# A nanobody against a TF-B3 domain protein

The starting design is a 112-residue nanobody set against a helix, a strand and nearby loops of its target, a TF-B3 domain-containing protein from Corchorus.

Target sequence: MALCSKIIEHDDTGRYLTINQIYTEPFPSAAASGKLRVEDNNGIVWILSYRVKSGGTRVFSGDWPRFVQNYKVKAGNTIVIGMNGTGSTDHKIEVM

Starting design: EVQLVESGGGLVQAGGSLRLSCVASGITIRNHLMAWYRQPPGNERDWVATIIKGRTYYADSVKGRFTVSRDNAKNTLYLQMNSLEPEDTATYYCWDLQNRIWGQGTLVTVSS

Predicted complex (target, then binder):
């Protein structure tokens, strides 16, 4: 079940991923900031620091730039963060 | 103790080749996401190459010249660097994502 997604823009390929559209609240949690553990399709767990800004925008950092580099994420790819039904973490991250 | 130790750096002429090694101890690197990064003098660490399972990814600046590989029996990550350019001068670091550790680095200097 997807909790948020974004078609990546050039500005997202650096330090921060900014997502305005959250499908299910609360996400990443009720807290305004924290860390989110996401498992990718290779079973690798990435730790995304996040902040929820006024107006509801979510800003992810932490491992994000390393995720972008190591998987060569570029503008036009779609990132989906959702529930991880059978994985080692509560959430998963996919690049499409 | 858990550590990554890089070796194989040195001084080389432009157009030359070097092979870097990263020996892991205290952990097994089999199936880990492993990467090489480099830090040119006075600059931030830049990504170079990644290996995860059977797949590899390369920064555009090194694609076709560098090859990352892994020997699971020796618990060692390699970076074969060919057609070296002065712009490749940097300290090269091995990284293991799953253990959140970096090596100490090995200096590569490419002279004109």

Numbering is sequential along each chain, not by an antibody scheme. Structures and outcomes alike are computed rather than measured, with each mutation's effect inferred from the modelled interface.

Of the binder's three binding loops, CDR1 and CDR3 rest Leu33 and Leu97 on the target strand at Ile44 and Trp46, while CDR2 stretches from target Asn42 to Lys72. The binder's framework meets the target helix through Tyr37 and Trp47. Each candidate makes one mutation in the running best, and only improvements carry forward.

## CDR2 and the target's helix and loops

Would Ile52 to Val likely compromise the binder's hold? Unlikely; the predicted hold tightens greatly, and this becomes the running best. Both side chains lie against target Asn42 and Ile44, while binder Arg100 loses its contact with target Ile47 and its hydrogen bond to the Val45 backbone. These contacts do not explain the gain, though valine, one carbon smaller, may fit more easily.

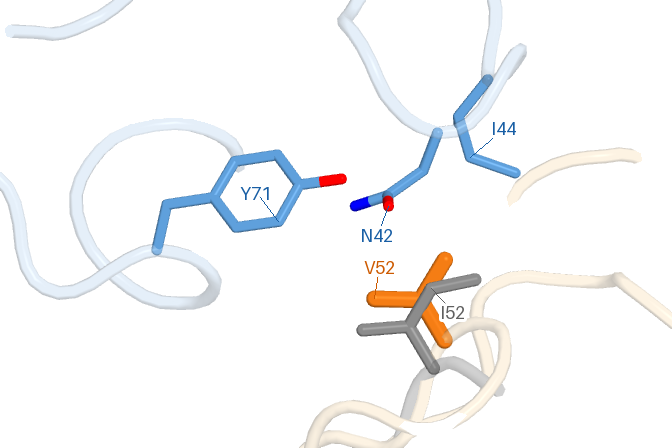
Ile52 to Val, with the old side chain gray, the new one orange, and target Asn42, Ile44 and Tyr71 blue. Each close-up shows one of several predicted models, with close polar atoms joined by dashes; a bond that most other predictions lack is treated as absent in the text.

Would Thr50 to Tyr be an upgrade for binding? No, it is a large predicted downgrade. Threonine touches and hydrogen-bonds to target Asn70, whereas the tyrosine candidate cannot be placed reliably. Its ring is probably too bulky to sit against the helix.

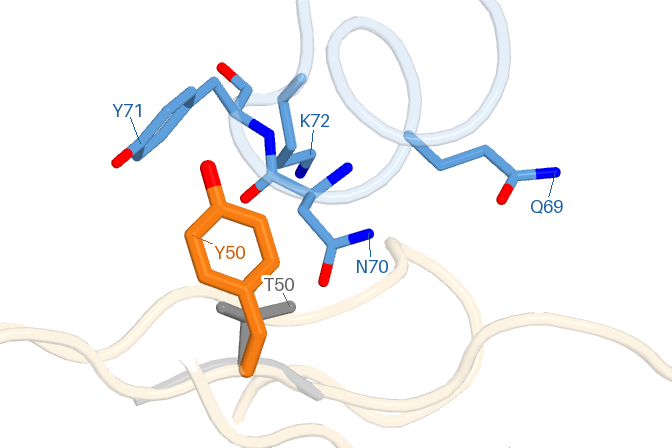
Thr50 to Tyr, overlaid on the earlier pose near target Gln69, Asn70, Tyr71 and Lys72.

Is the binder worse than the running best after Tyr57 to Phe? Yes, it is predicted to bind worse. Either ring leans on target Tyr71, so the missing hydroxyl seems to contribute something the contacts do not reveal.

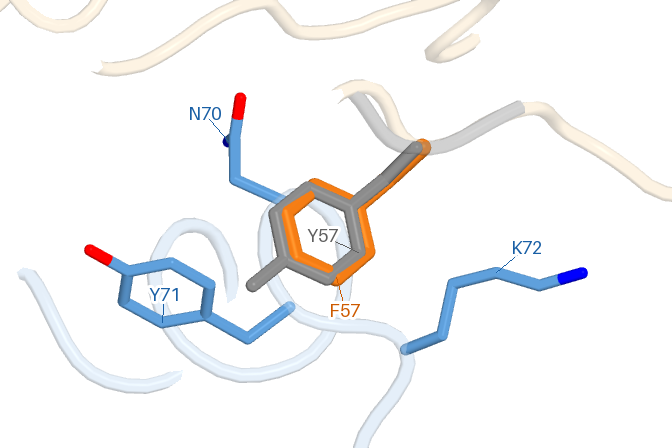
Tyr57 to Phe beside target Asn70, Tyr71 and Lys72.

What consequence does Lys53 to Ser have for binding? Modelled binding becomes weaker. Serine still meets target Asn42, as lysine does, but its short side chain may cover less of that loop.

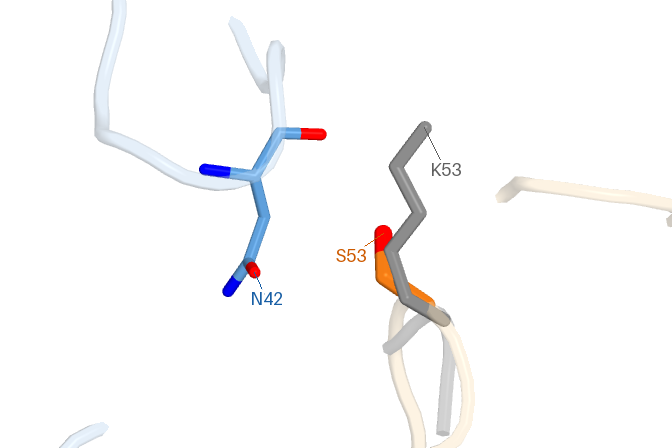
Lys53 to Ser beside target Asn42.

How does predicted affinity change with Val52 to His? It falls sharply. Valine nestles against target Asn42 and Ile44, but histidine yields no dependable arrangement. A larger, more polar ring probably suits this partly hydrophobic spot poorly.

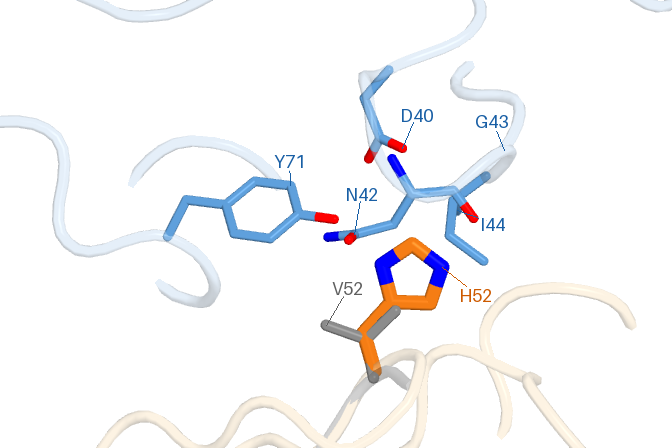
Val52 to His, overlaid on the earlier pose near target Asp40, Asn42, Ile44 and Tyr71.

Is Tyr57 to Ser likely to make the binder stickier? No, it is expected to be far less sticky. Serine removes the ring that rests on target Tyr71, and the binder's placement becomes uncertain. A hydroxyl on a short side chain is apparently no substitute.

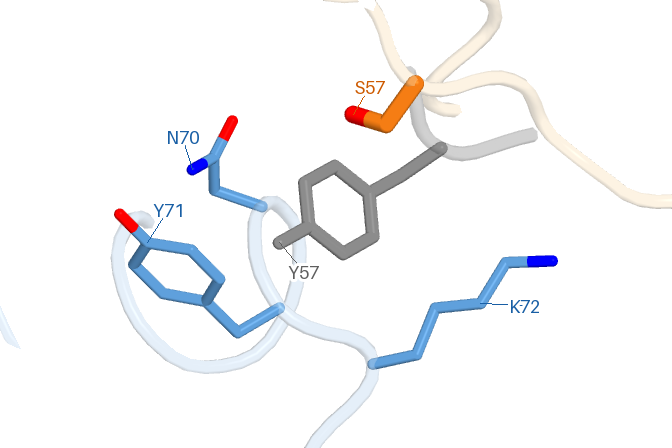
Tyr57 to Ser beside target Asn70, Tyr71 and Lys72.

Would Val52 to Gly likely loosen the hold? Yes, the computed hold is much looser, with no clear binding position. Glycine has no side chain to offer target Asn42 and Ile44, and may make the loop floppier. Shrinking this residue seems to help only up to a point.

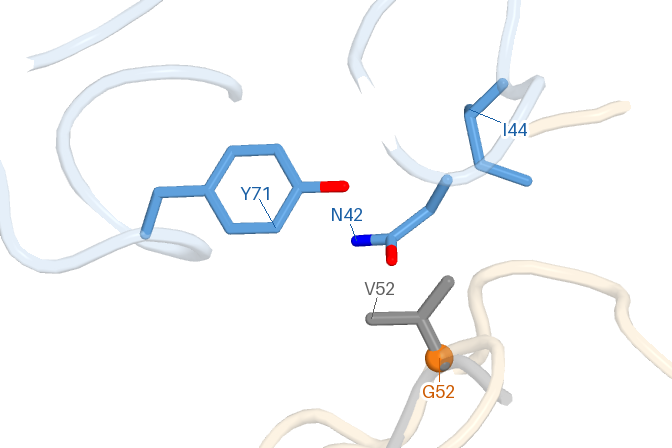
Val52 to Gly, overlaid on the earlier pose near target Asn42, Ile44 and Tyr71.

Would swapping Thr50 to Pro be an upgrade? No, the prediction is a steep downgrade, with the complex's geometry in doubt. Proline lacks threonine's hydroxyl for bonding to target Asn70 and may also distort the binder's backbone.

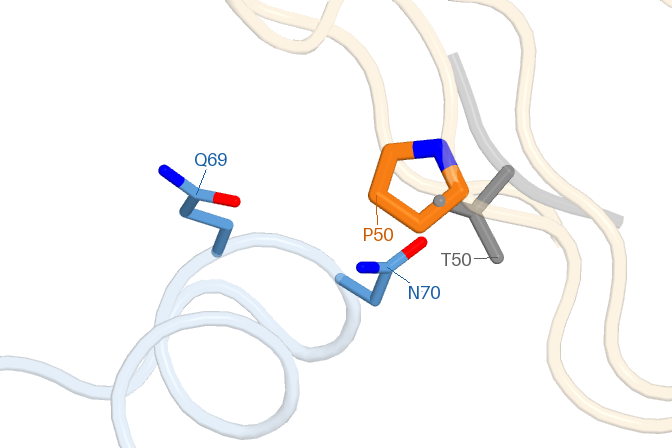
Thr50 to Pro, overlaid on the earlier pose near target Gln69 and Asn70.

Does Tyr58 to Phe leave a worse binder than the running best? Yes, predicted binding is far worse. The hydrogen bond to target Lys72 comes from this residue's backbone and survives, so the contacts leave the loss unexplained.

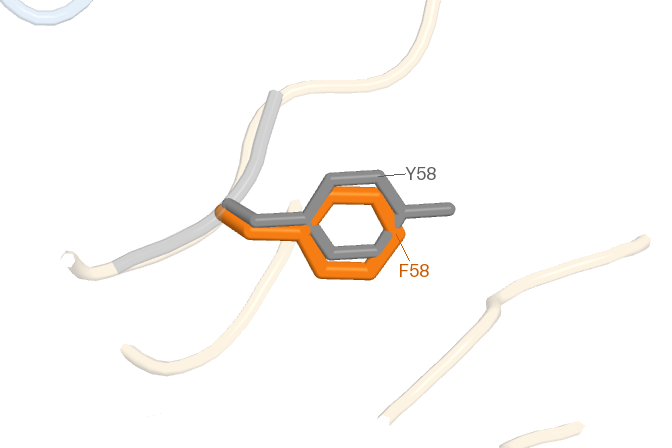
Tyr58 to Phe, with no target residue close enough to draw.

What does Tyr57 to Arg do to binding? Computed binding becomes much weaker. A flexible, charged chain replaces the ring lying on target Tyr71, and no trustworthy placement emerges. Since phenylalanine costs less than serine or arginine, an aromatic ring appears to be the main need here.

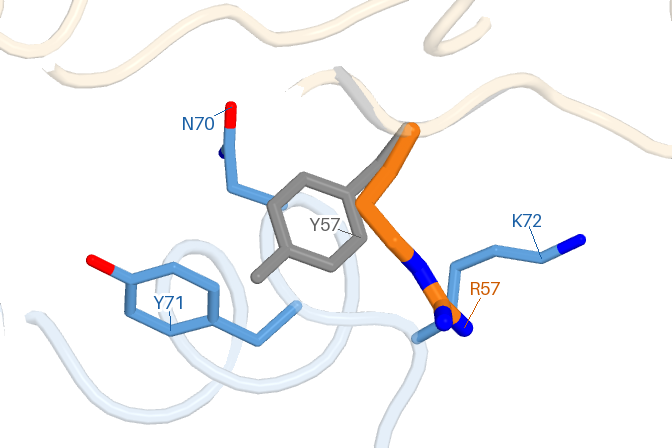
Tyr57 to Arg, overlaid on the earlier pose near target Asn70, Tyr71 and Lys72.

## CDR1 and CDR2 between strand and helix

What happens to predicted affinity with Leu33 to Met? It drops a long way. Leucine sits on target Ile44 and Trp46, while the methionine candidate finds no convincing position. Both are hydrophobic, so leucine's compact, branched shape may be what matters.

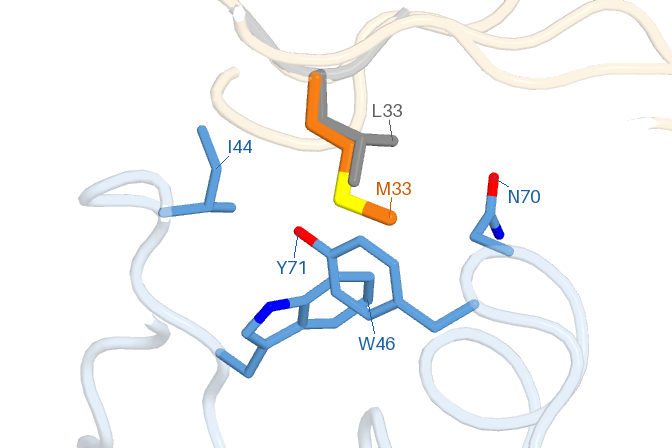
Leu33 to Met, overlaid on the earlier pose near target Ile44, Trp46, Asn70 and Tyr71.

Is Thr50 to Arg likely to make the binder stickier? No, it is predicted to be much less sticky. Threonine's close contact with target Asn70 gives way to an uncertain complex. Together with tyrosine and proline, arginine suggests that this site needs a small residue able to hydrogen-bond.

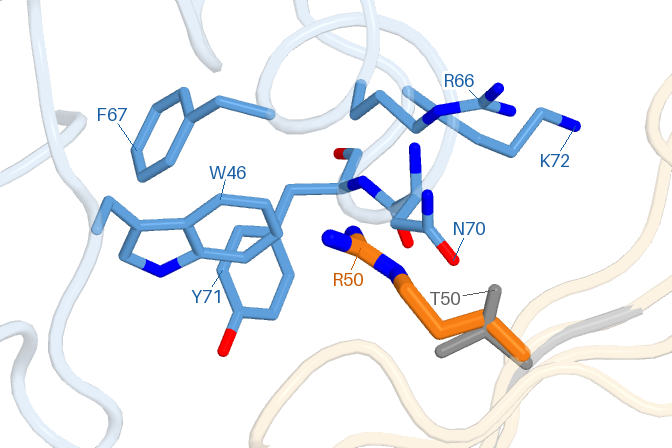
Thr50 to Arg, overlaid on the earlier pose near target Trp46, Arg66, Phe67 and Asn70.

## CDR3 and CDR1 along the target strand

Would Leu97 to Ile likely compromise the hold? Unlikely; the modelled hold tightens, and Ile97 joins Val52 in the running best. Leucine touches target Ile44 and Trp46, while isoleucine keeps only Trp46. However, binder Gln98 now reaches target Ile44, and binder Arg100 regains target Ile47. Moving the branch nearer the backbone may help CDR3 settle along the strand.

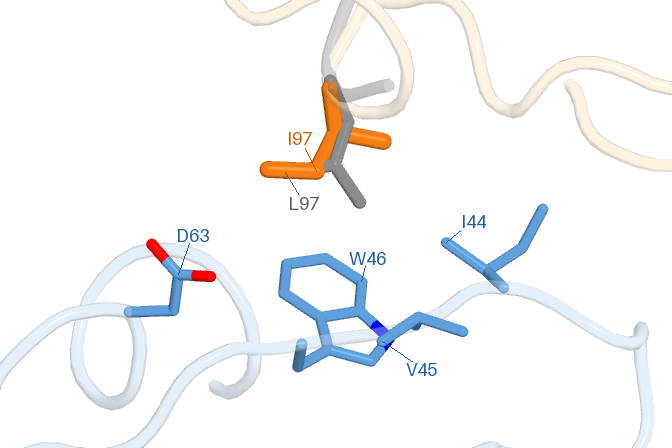
Leu97 to Ile beside target Ile44, Val45, Trp46 and Asp63.

Would Arg100 to Tyr count as an upgrade? No, it is a major predicted downgrade. Arginine lies against target Ile47 and forms a salt bridge with Asp63, whereas the tyrosine candidate has no reliable placement. Losing the positive charge is a plausible cause.

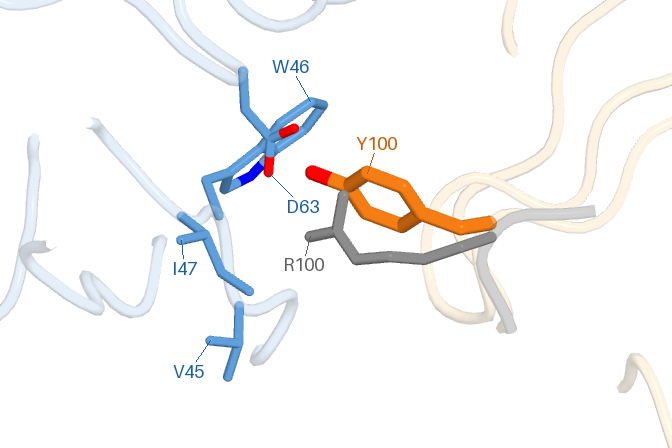
Arg100 to Tyr, overlaid on the earlier pose near target Val45, Trp46, Ile47 and Asp63.

Is the binder worse than the running best after Asn31 to Arg? No, it is predicted to bind about the same, and Asn31 stays. Either residue only grazes target Ile44, so this CDR1 position probably contributes little.

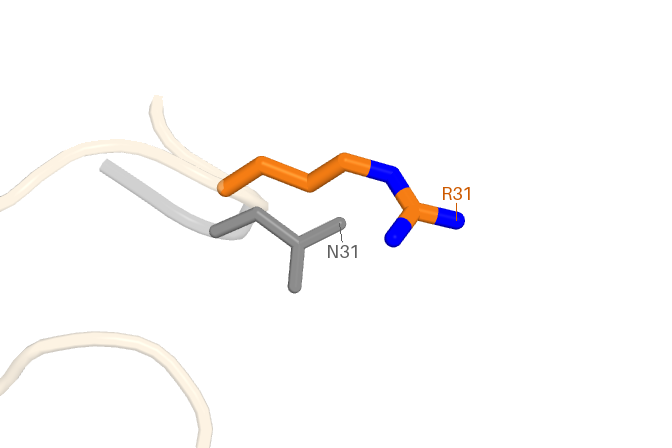
Asn31 to Arg, with no target residue near enough to show.

What consequence does Ile97 to Pro have for binding? Predicted binding becomes far weaker. Proline gives up target Trp46 and merely brushes Ile44. Binder Trp95 picks up the Trp46 contact, but binder Gln98 leaves target Ile44, and binder Lys53 loses a hydrogen bond to the target's Asn42 backbone. Proline's rigid ring may reshape CDR3 and shift the binder.

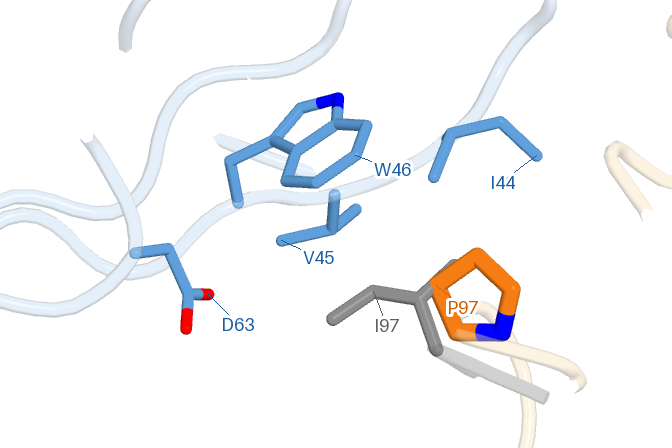
Ile97 to Pro beside target Ile44, Val45, Trp46 and Asp63.

## The whole interface

The best design overall carries Ile52 to Val and Leu97 to Ile. Its interface is modelled with confidence, and it is predicted to bind far better than the starting design.

Final design: EVQLVESGGGLVQAGGSLRLSCVASGITIRNHLMAWYRQPPGNERDWVATIVKGRTYYADSVKGRFTVSRDNAKNTLYLQMNSLEPEDTATYYCWDIQNRIWGQGTLVTVSS

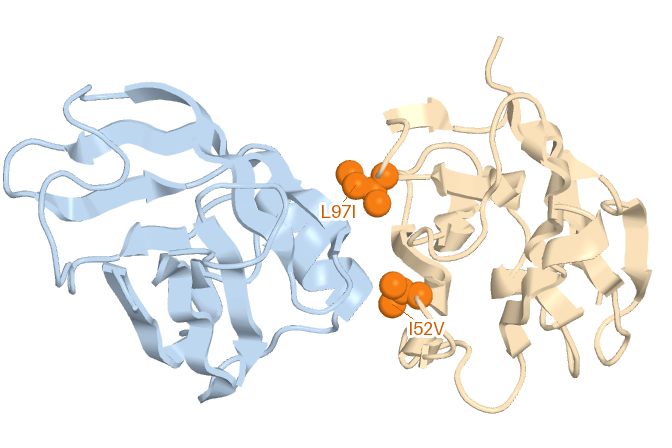
The final complex, with the target pale blue, the binder pale orange, and binder Val52 and Ile97 as orange spheres.

Around target Ile44 and Trp46, the predictions favor compact, branched hydrophobic side chains: binder Leu33, Val52 and Ile97. Along the helix, they favor small, polar Thr50 facing target Asn70, aromatic Tyr57 on target Tyr71, and positive Arg100 opposite target Asp63. They also favor keeping binder Lys53 and Tyr58.

Further contacts come from positions left untested. Binder Tyr37 and Trp47 meet target Gln69 and Asn70, binder Asp60 pairs with target Lys72, and binder Trp95 and Trp102 rest on target Arg66.

In the binder, the predictions argue against bulk at 50 or 52, glycine at 52, proline at 50 or 97, methionine at 33, serine at 53 and tyrosine at 100, and against removing even the hydroxyl from Tyr57 or Tyr58.